A binder for this site on the cytosolic 5'-nucleotidase 1A-like protein from Ovalentaria faced a mixed chemical problem. Aromatic rings offered greasy surface to bury, glycines left backbone exposed, and charged side chains of both signs lay around them. Covering the rings meant also accommodating polar groups that would otherwise be content in water.

Target sequence: LRVAFDGDAVLFSNESERVFKRGLQAFLEHEEEKVKDPMNQGLFKTFLEVLERLKKKLKDPNDPYKKCPIRTYLVTSRDGGCGGYRAFNTLRMWGLRVDEAVFLGGSKKGPTLEKIRPHIFFDDQQSHVEAALKVGTVACHVPISSE

The starting binder was a nanobody of 126 residues: QVQLVESGGGLVQAGDSLRLSCAASGRTIDDYLMAWFRQAPGKEREFVAAIYPYYNFTYYADSVRGRFTISKDNAKNTVNLRMNSLKSEDTAIYYCAATREDIIPSRMSPRKFDYWGQGTQVTVSS

Predicted starting complex, target first:
Amino acid sequence: LRVAFDGDAVLFSNESERVFKRGLQAFLEHEEEKVKDPMNQGLFKTFLEVLERLKKKLKDPNDPYKKCPIRTYLVTSRDGGCGGYRAFNTLRMWGLRVDEAVFLGGSKKGPTLEKIRPHIFFDDQQSHVEAALKVGTVACHVPISSE
Amino acid sequence: QVQLVESGGGLVQAGDSLRLSCAASGRTIDDYLMAWFRQAPGKEREFVAAIYPYYNFTYYADSVRGRFTISKDNAKNTVNLRMNSLKSEDTAIYYCAATREDIIPSRMSPRKFDYWGQGTQVTVSS
């Protein structure tokens, strides 16, 4: 079972997306200033917590090399700068992890989702959901409180 | 103790590609922040690219972003730098470096790295 998540407004709150509305430079300055501060949680943080607990229960104590049947992915538009660092540091400070993370830096999600082939993908942006559907990925649109 | 040895440098023409390799020994690099730095004659070492031990998260200097790719092979205990679209200003000695420090991408500095290779020369002619 492969489960993929967007970061902002899915695993994390939408605070940085609100700053991005003032422009890319405002976002970059905000993320550098806040780089050591974890983001506030999004609706799907608790779901990832449950998945991580389930992954621990599915480990075979008699075969420690057996791969877990559940894999989790972060697929984010954040790049390799302080914004991307903040994303994985937020997970680390929460005591959570994903199995893989992809930092796209503005590149489209479709090609990455085609390589991962997740069974389900969660994203708050309709255009990302539509891109996932074009490559045969089941995707769920996560609504944010509007305004 | 980690020992680092770079290879793959040489003389190339502008627009060419090169692949540098950094072989690590003594310890595995699984938990290390690995980076490439470079030093042109008469200049200070400058940051080129880094790869974190978590999620293979990568960070690049603005001057190389989009042209260079850092990658890590834990099975071979190596870090690689693929350099495409080389320019004359890329001419330098390239150094591989390692640390266990958790360095914020915007604060990459040579003094924060504990282990260094001896360097490999890259020369790009016009």

Residues are numbered sequentially along each chain, with no antibody numbering scheme. All structures and binding effects here were computed rather than measured, and they may be mistaken.

At the start, the binder's CDR2 loop set Y52, Y54, Y55 and F57 against the target's helical F88, with Y59 beside the target's G80 and G81. The CDR3 loop reached the target's E32, V35, K36, Y85 and R92. Each variant was built on the running best and compared with it.

## Variant 1: Y59N

Introducing Y59N into the binder greatly increased its predicted affinity for the target. In CDR2, the tyrosine had rested against the target's loop residues G80 and G81, whereas the asparagine hydrogen-bonded to the backbone of G80. Glycine leaves its backbone accessible, so a short amide plausibly suited this spot better than a bulky ring.

Neighbouring contacts shifted too. The binder's D102 gained packing against the target's Y85 and its P105 against the target's C82, while its Y52 lost touch with the target's F88. Y59N was carried forward.

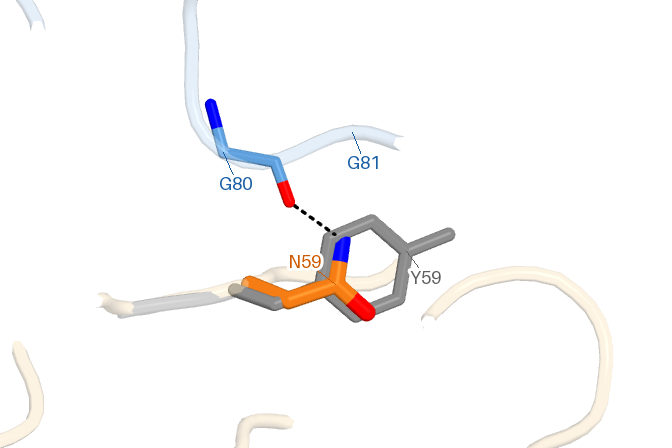
Y59N beside the target's G80 and G81, with the old side chain gray, the new one orange and target residues blue. Each close-up shows one of several predicted models, with close polar atoms joined by dashes; the text counts only contacts that most of the models share.

## Variant 2: Y55L+F57W

Honestly, the Y55L+F57W mutant looked like a large step backward in the predictions. Both positions lie in CDR2. Y55 had lain against the target's F88, V98, E100 and A101 and hydrogen-bonded to the V98 backbone, while F57 had nestled among the target's G80, G84, Y85, F88 and F103.

The variant could not be placed reliably on the target, so its new contacts were unknown. Leucine lacks tyrosine's hydroxyl, and tryptophan may have been too large for its niche, but the effects could not be separated.

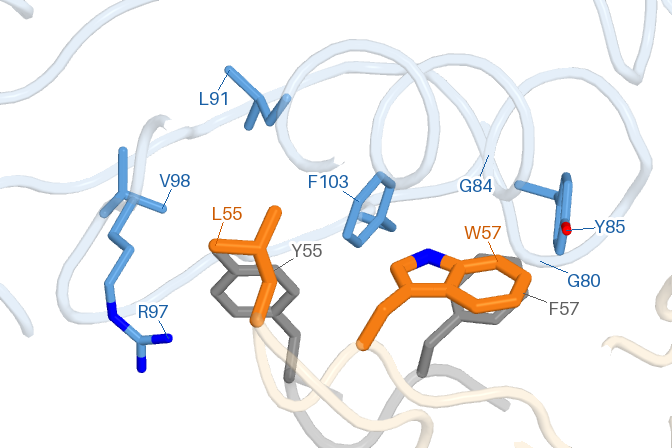
Y55L+F57W with the target's G80, G84, Y85, L91, R97, V98 and F103.

## Variant 3: Y54R+F57Y

Against this target, Y54R+F57Y was predicted to be a far worse binder than the running best. In CDR2, Y54 had leaned on the target's F88 and F57 had filled the niche beside it. No trustworthy binding arrangement emerged for the variant.

Arginine would have brought positive charge near the target's R92, and tyrosine would have added a hydroxyl to largely nonpolar surroundings. Either could have been costly, and both swaps were dropped.

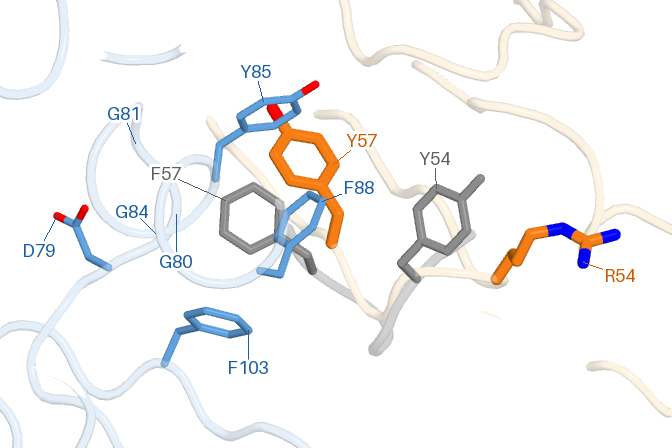
Y54R+F57Y laid onto the earlier design's pose, with the target's G80, G84, Y85, F88 and F103.

## Variant 4: T58R+I104P

The T58R+I104P variant's modelled affinity rose above the running best. Position 58 in CDR2 only grazed the target's G80 with either side chain. In CDR3, proline touched the same target residues as isoleucine had: V35, K36 and Y85. Elsewhere, the binder's Y52 regained the target's F88, and its S106 lost a hydrogen bond to the target's E32.

These contacts did not clearly explain the gain. Proline restricts the backbone and may have steadied the loop, although neither swap was tested alone. Both were carried forward.

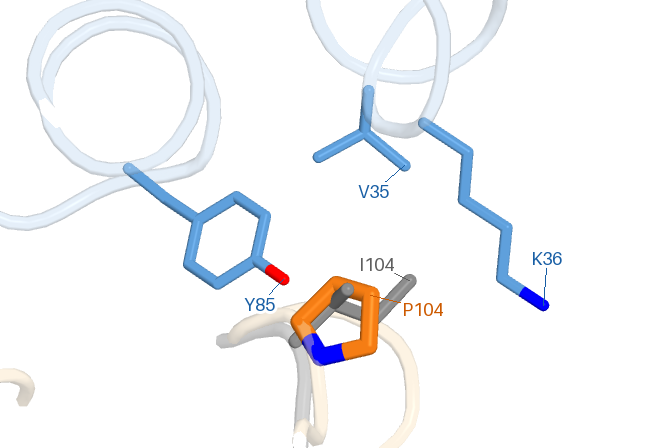
I104P with the target's V35, K36 and Y85.

## Variant 5: F57L+S106Y

In the calculations, F57L+S106Y appeared to compromise binding severely. F57 had occupied its niche between the target's glycines and rings, and S106 in CDR3 had sat against the target's helical E32. The variant's position on the target was too uncertain to reveal new contacts.

Leucine may have filled the niche poorly, or tyrosine may have crowded the E32 region. Every replacement of F57 so far had fared badly, but always alongside another swap.

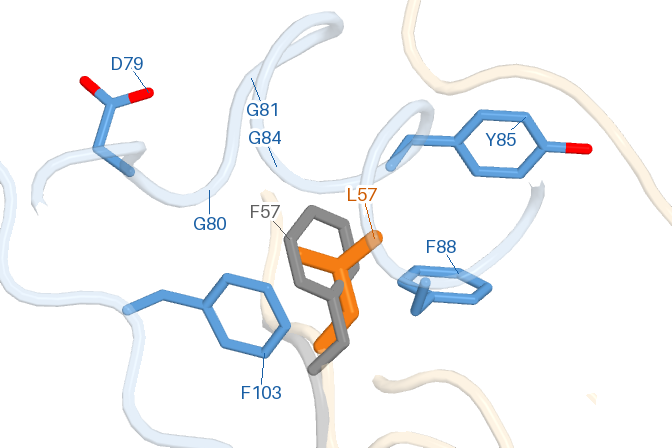
F57L laid onto the earlier design's pose, with the target's G80, G84, Y85, F88 and F103.

## Variant 6: Y54D+R107E

Introducing Y54D+R107E increased the binder's predicted affinity. In CDR2, Y54 had touched the target's F88 and R92, and aspartate kept the F88 contact while forming a salt bridge with R92. In CDR3, R107 had only brushed the target's V35 and K36, whereas glutamate formed a salt bridge with K36.

Each swap placed an acid opposite a basic target residue, and R107E also removed a like charge from beside K36. Better charge matching was the likely explanation, though the credit could not be divided. Both swaps joined the running best.

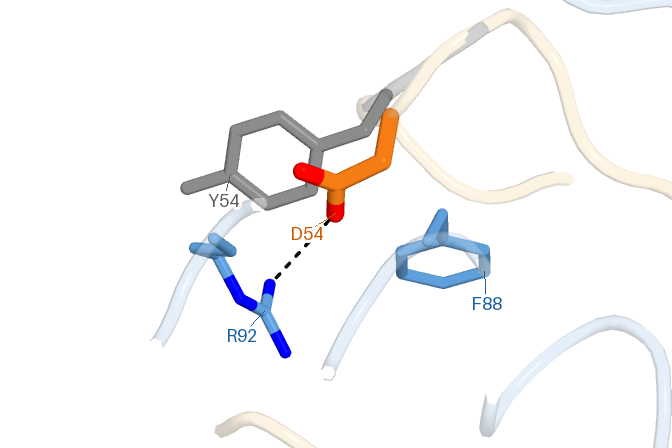
Y54D with the target's F88 and R92.

## Variant 7: I103L

Honestly, I103L looked like a wash for predicted binding. Isoleucine and leucine at this CDR3 position both made only glancing contact with the target's Y85. Rearranging a nonpolar side chain that buried so little of the target presumably had little to offer, and I103 stayed.

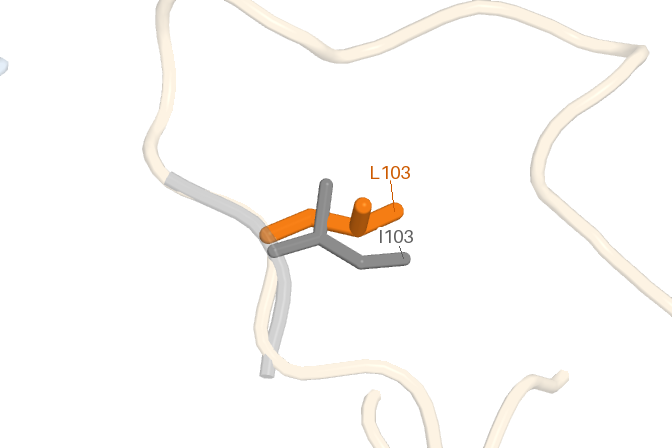
I103L, with no target residue close enough to be drawn.

## Variant 8: Y52H+D54G

The Y52H+D54G variant was modelled as a much worse binder than the running best. In CDR2, Y52 had spanned the target's Y85 and F88, but the smaller, more polar histidine reached only Y85. Glycine at 54 made no lasting contact, giving up both the packing on F88 and the salt bridge with R92.

The pair thus uncovered part of F88 and removed a charge partner together. Either loss, or the extra flexibility of glycine, could have contributed.

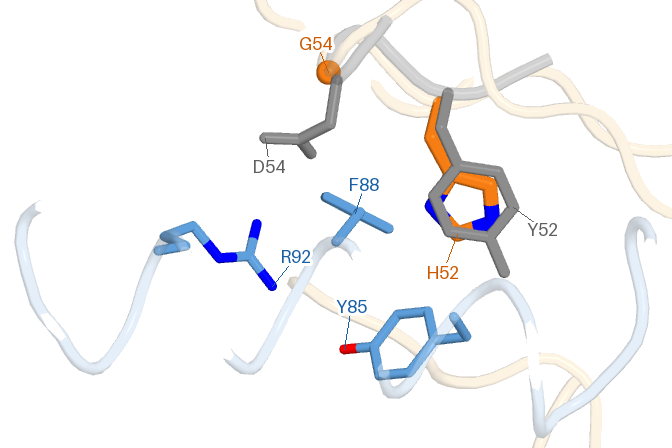
Y52H+D54G with the target's Y85, F88 and R92.

## Variant 9: D102E

The D102E variant's computed affinity stayed about level with the running best. In CDR3, aspartate had hydrogen-bonded to the target's Y85 and formed a salt bridge with its R92. The longer glutamate lost the hydrogen bond but kept the bridge and lay against R92.

Retaining the charge pair may have been enough, or the new packing may have offset the loss. D102 was kept.

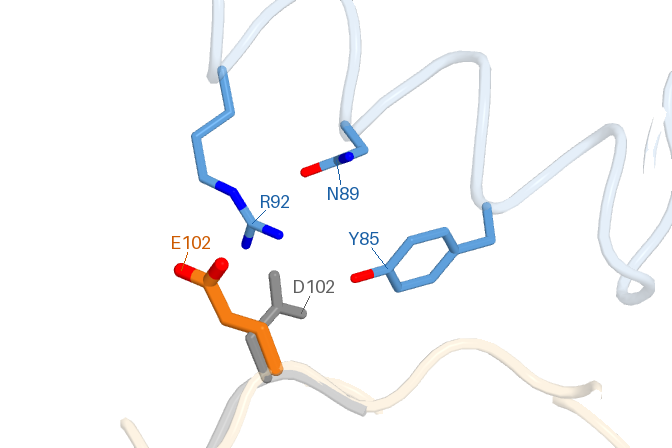
D102E with the target's Y85, N89 and R92.

## Variant 10: S106R

According to the predictions, S106R appeared to be neutral. Serine had rested against the target's E32, and arginine kept that contact while adding a salt bridge. A new charge pair need not pay off, because shedding water and immobilizing a long side chain can cost as much as the pairing returns. That may have happened here, and S106 remained.

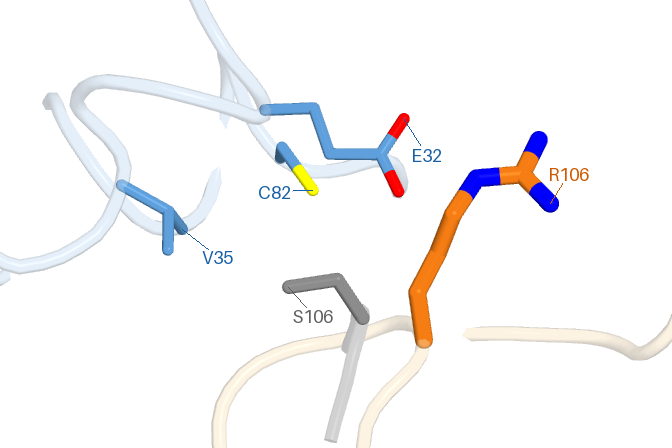
S106R with the target's E32, V35 and C82.

## Variant 11: S106N

Introducing S106N left the predicted affinity essentially unchanged. Asparagine traded serine's contact with the target's E32 for one with its C82. Three different polar side chains had now performed alike, suggesting that no particular contact from this position mattered much. The swap was not adopted.

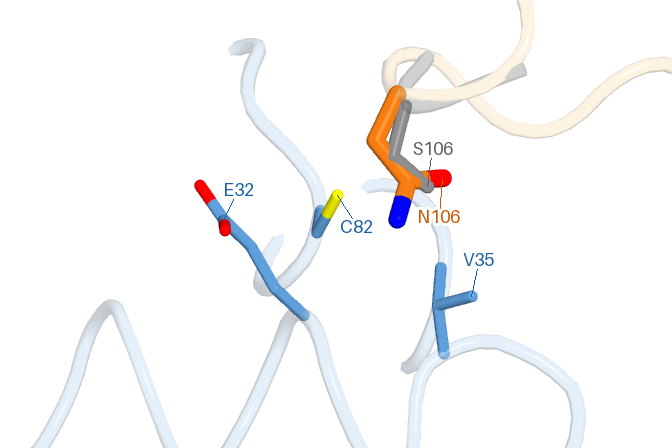
S106N with the target's E32, V35 and C82.

## Variant 12: Y52L

Honestly, the Y52L mutant looked like a draw in the modelling. Leucine touched the target's Y85 and F88, just as tyrosine had. This suggested that nonpolar coverage of both rings was sufficient, without an aromatic ring or hydroxyl on the binder's side. Histidine had reached only Y85, though in the company of another swap. Y52 was retained.

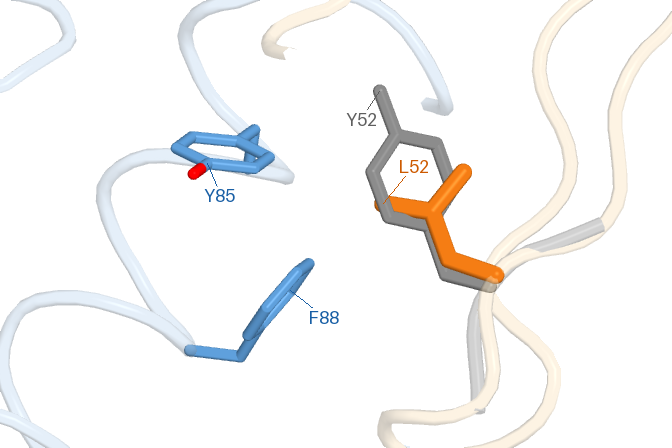
Y52L with the target's Y85 and F88.

## Variant 13: P104K

P104K was predicted to be a worse binder than the running best. Lysine still touched the target's V35 and K36 but lost proline's contact with Y85. The salt bridge between the binder's E107 and the target's K36 also disappeared.

A flexible, positive side chain next to K36 may have both loosened CDR3 and disturbed that charge pair. Proline stayed in place.

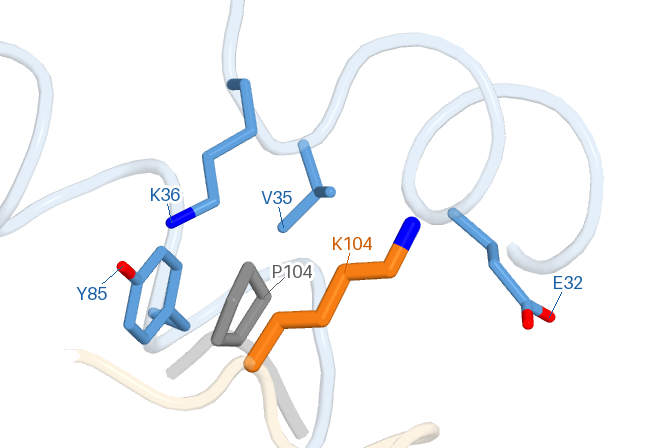
P104K with the target's E32, V35, K36 and Y85.

## Variant 14: R58K

The R58K variant's expected affinity remained close to the running best. Lysine, like arginine, only skimmed the target's G80. Exchanging one positive side chain for another at the edge of the interface apparently mattered little, and R58 was kept.

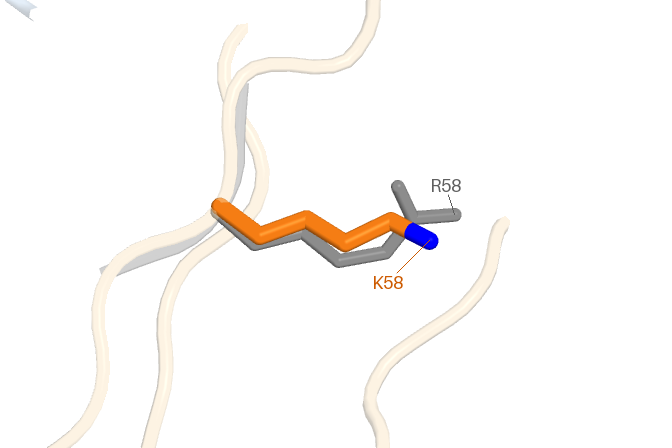
R58K, with no target residue near enough to be drawn.

## Variant 15: Y55G

In the calculations, Y55G appeared to weaken binding drastically. Glycine removed the side chain that had covered the target's F88, V98, E100 and A101 and hydrogen-bonded to the V98 backbone. The variant had no dependable placement on the target.

This single swap pointed to Y55 as an anchor, consistent with the earlier Y55L+F57W result. It did not distinguish among the ring, the hydroxyl and an effect on loop shape.

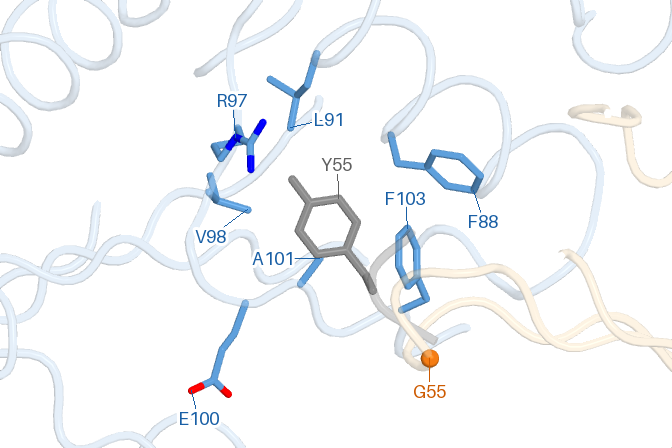
Y55G laid onto the earlier design's pose, with the target's F88, L91, R97, V98, E100, A101 and F103.

The best design overall was variant 6, carrying Y54D+T58R+Y59N+I104P+R107E. It was predicted to bind far better than the starting nanobody, with a confidently modelled interface.

Final sequence: QVQLVESGGGLVQAGDSLRLSCAASGRTIDDYLMAWFRQAPGKEREFVAAIYPDYNFRNYADSVRGRFTISKDNAKNTVNLRMNSLKSEDTAIYYCAATREDIPPSEMSPRKFDYWGQGTQVTVSS

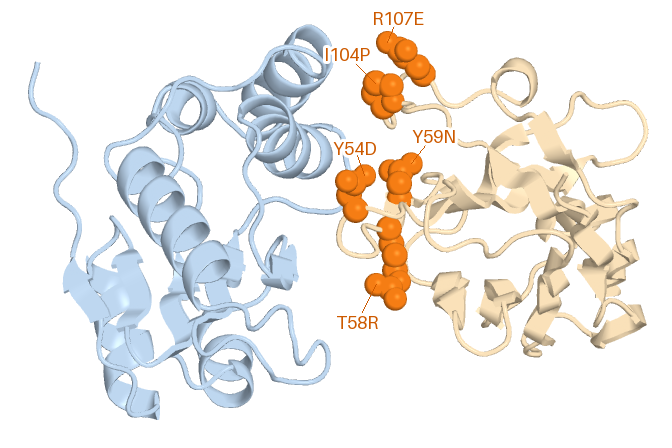
The whole final complex, with the target pale blue, the binder pale orange and side chains that differ from the start as orange spheres.

The predictions favored a nonpolar core over the target's Y85 and F88, supplied by the binder's Y55, F57 and either tyrosine or leucine at 52. They supported keeping Y55 directly, while the case for F57 rested on paired swaps. Around that core, they favored a short amide at binder position 59 for the target's G80 backbone, acids at 54 and 102 facing its R92, and an acid at 107 facing its K36. The binder's P104 and P105 completed the packing around the target's Y85.

Binder positions 58 and 103 tolerated conservative swaps, and 106 accepted several polar residues. The predictions argued against stripping the side chain from 55 or placing lysine at 104 and, less directly, against replacing F57 or putting arginine or glycine at 54.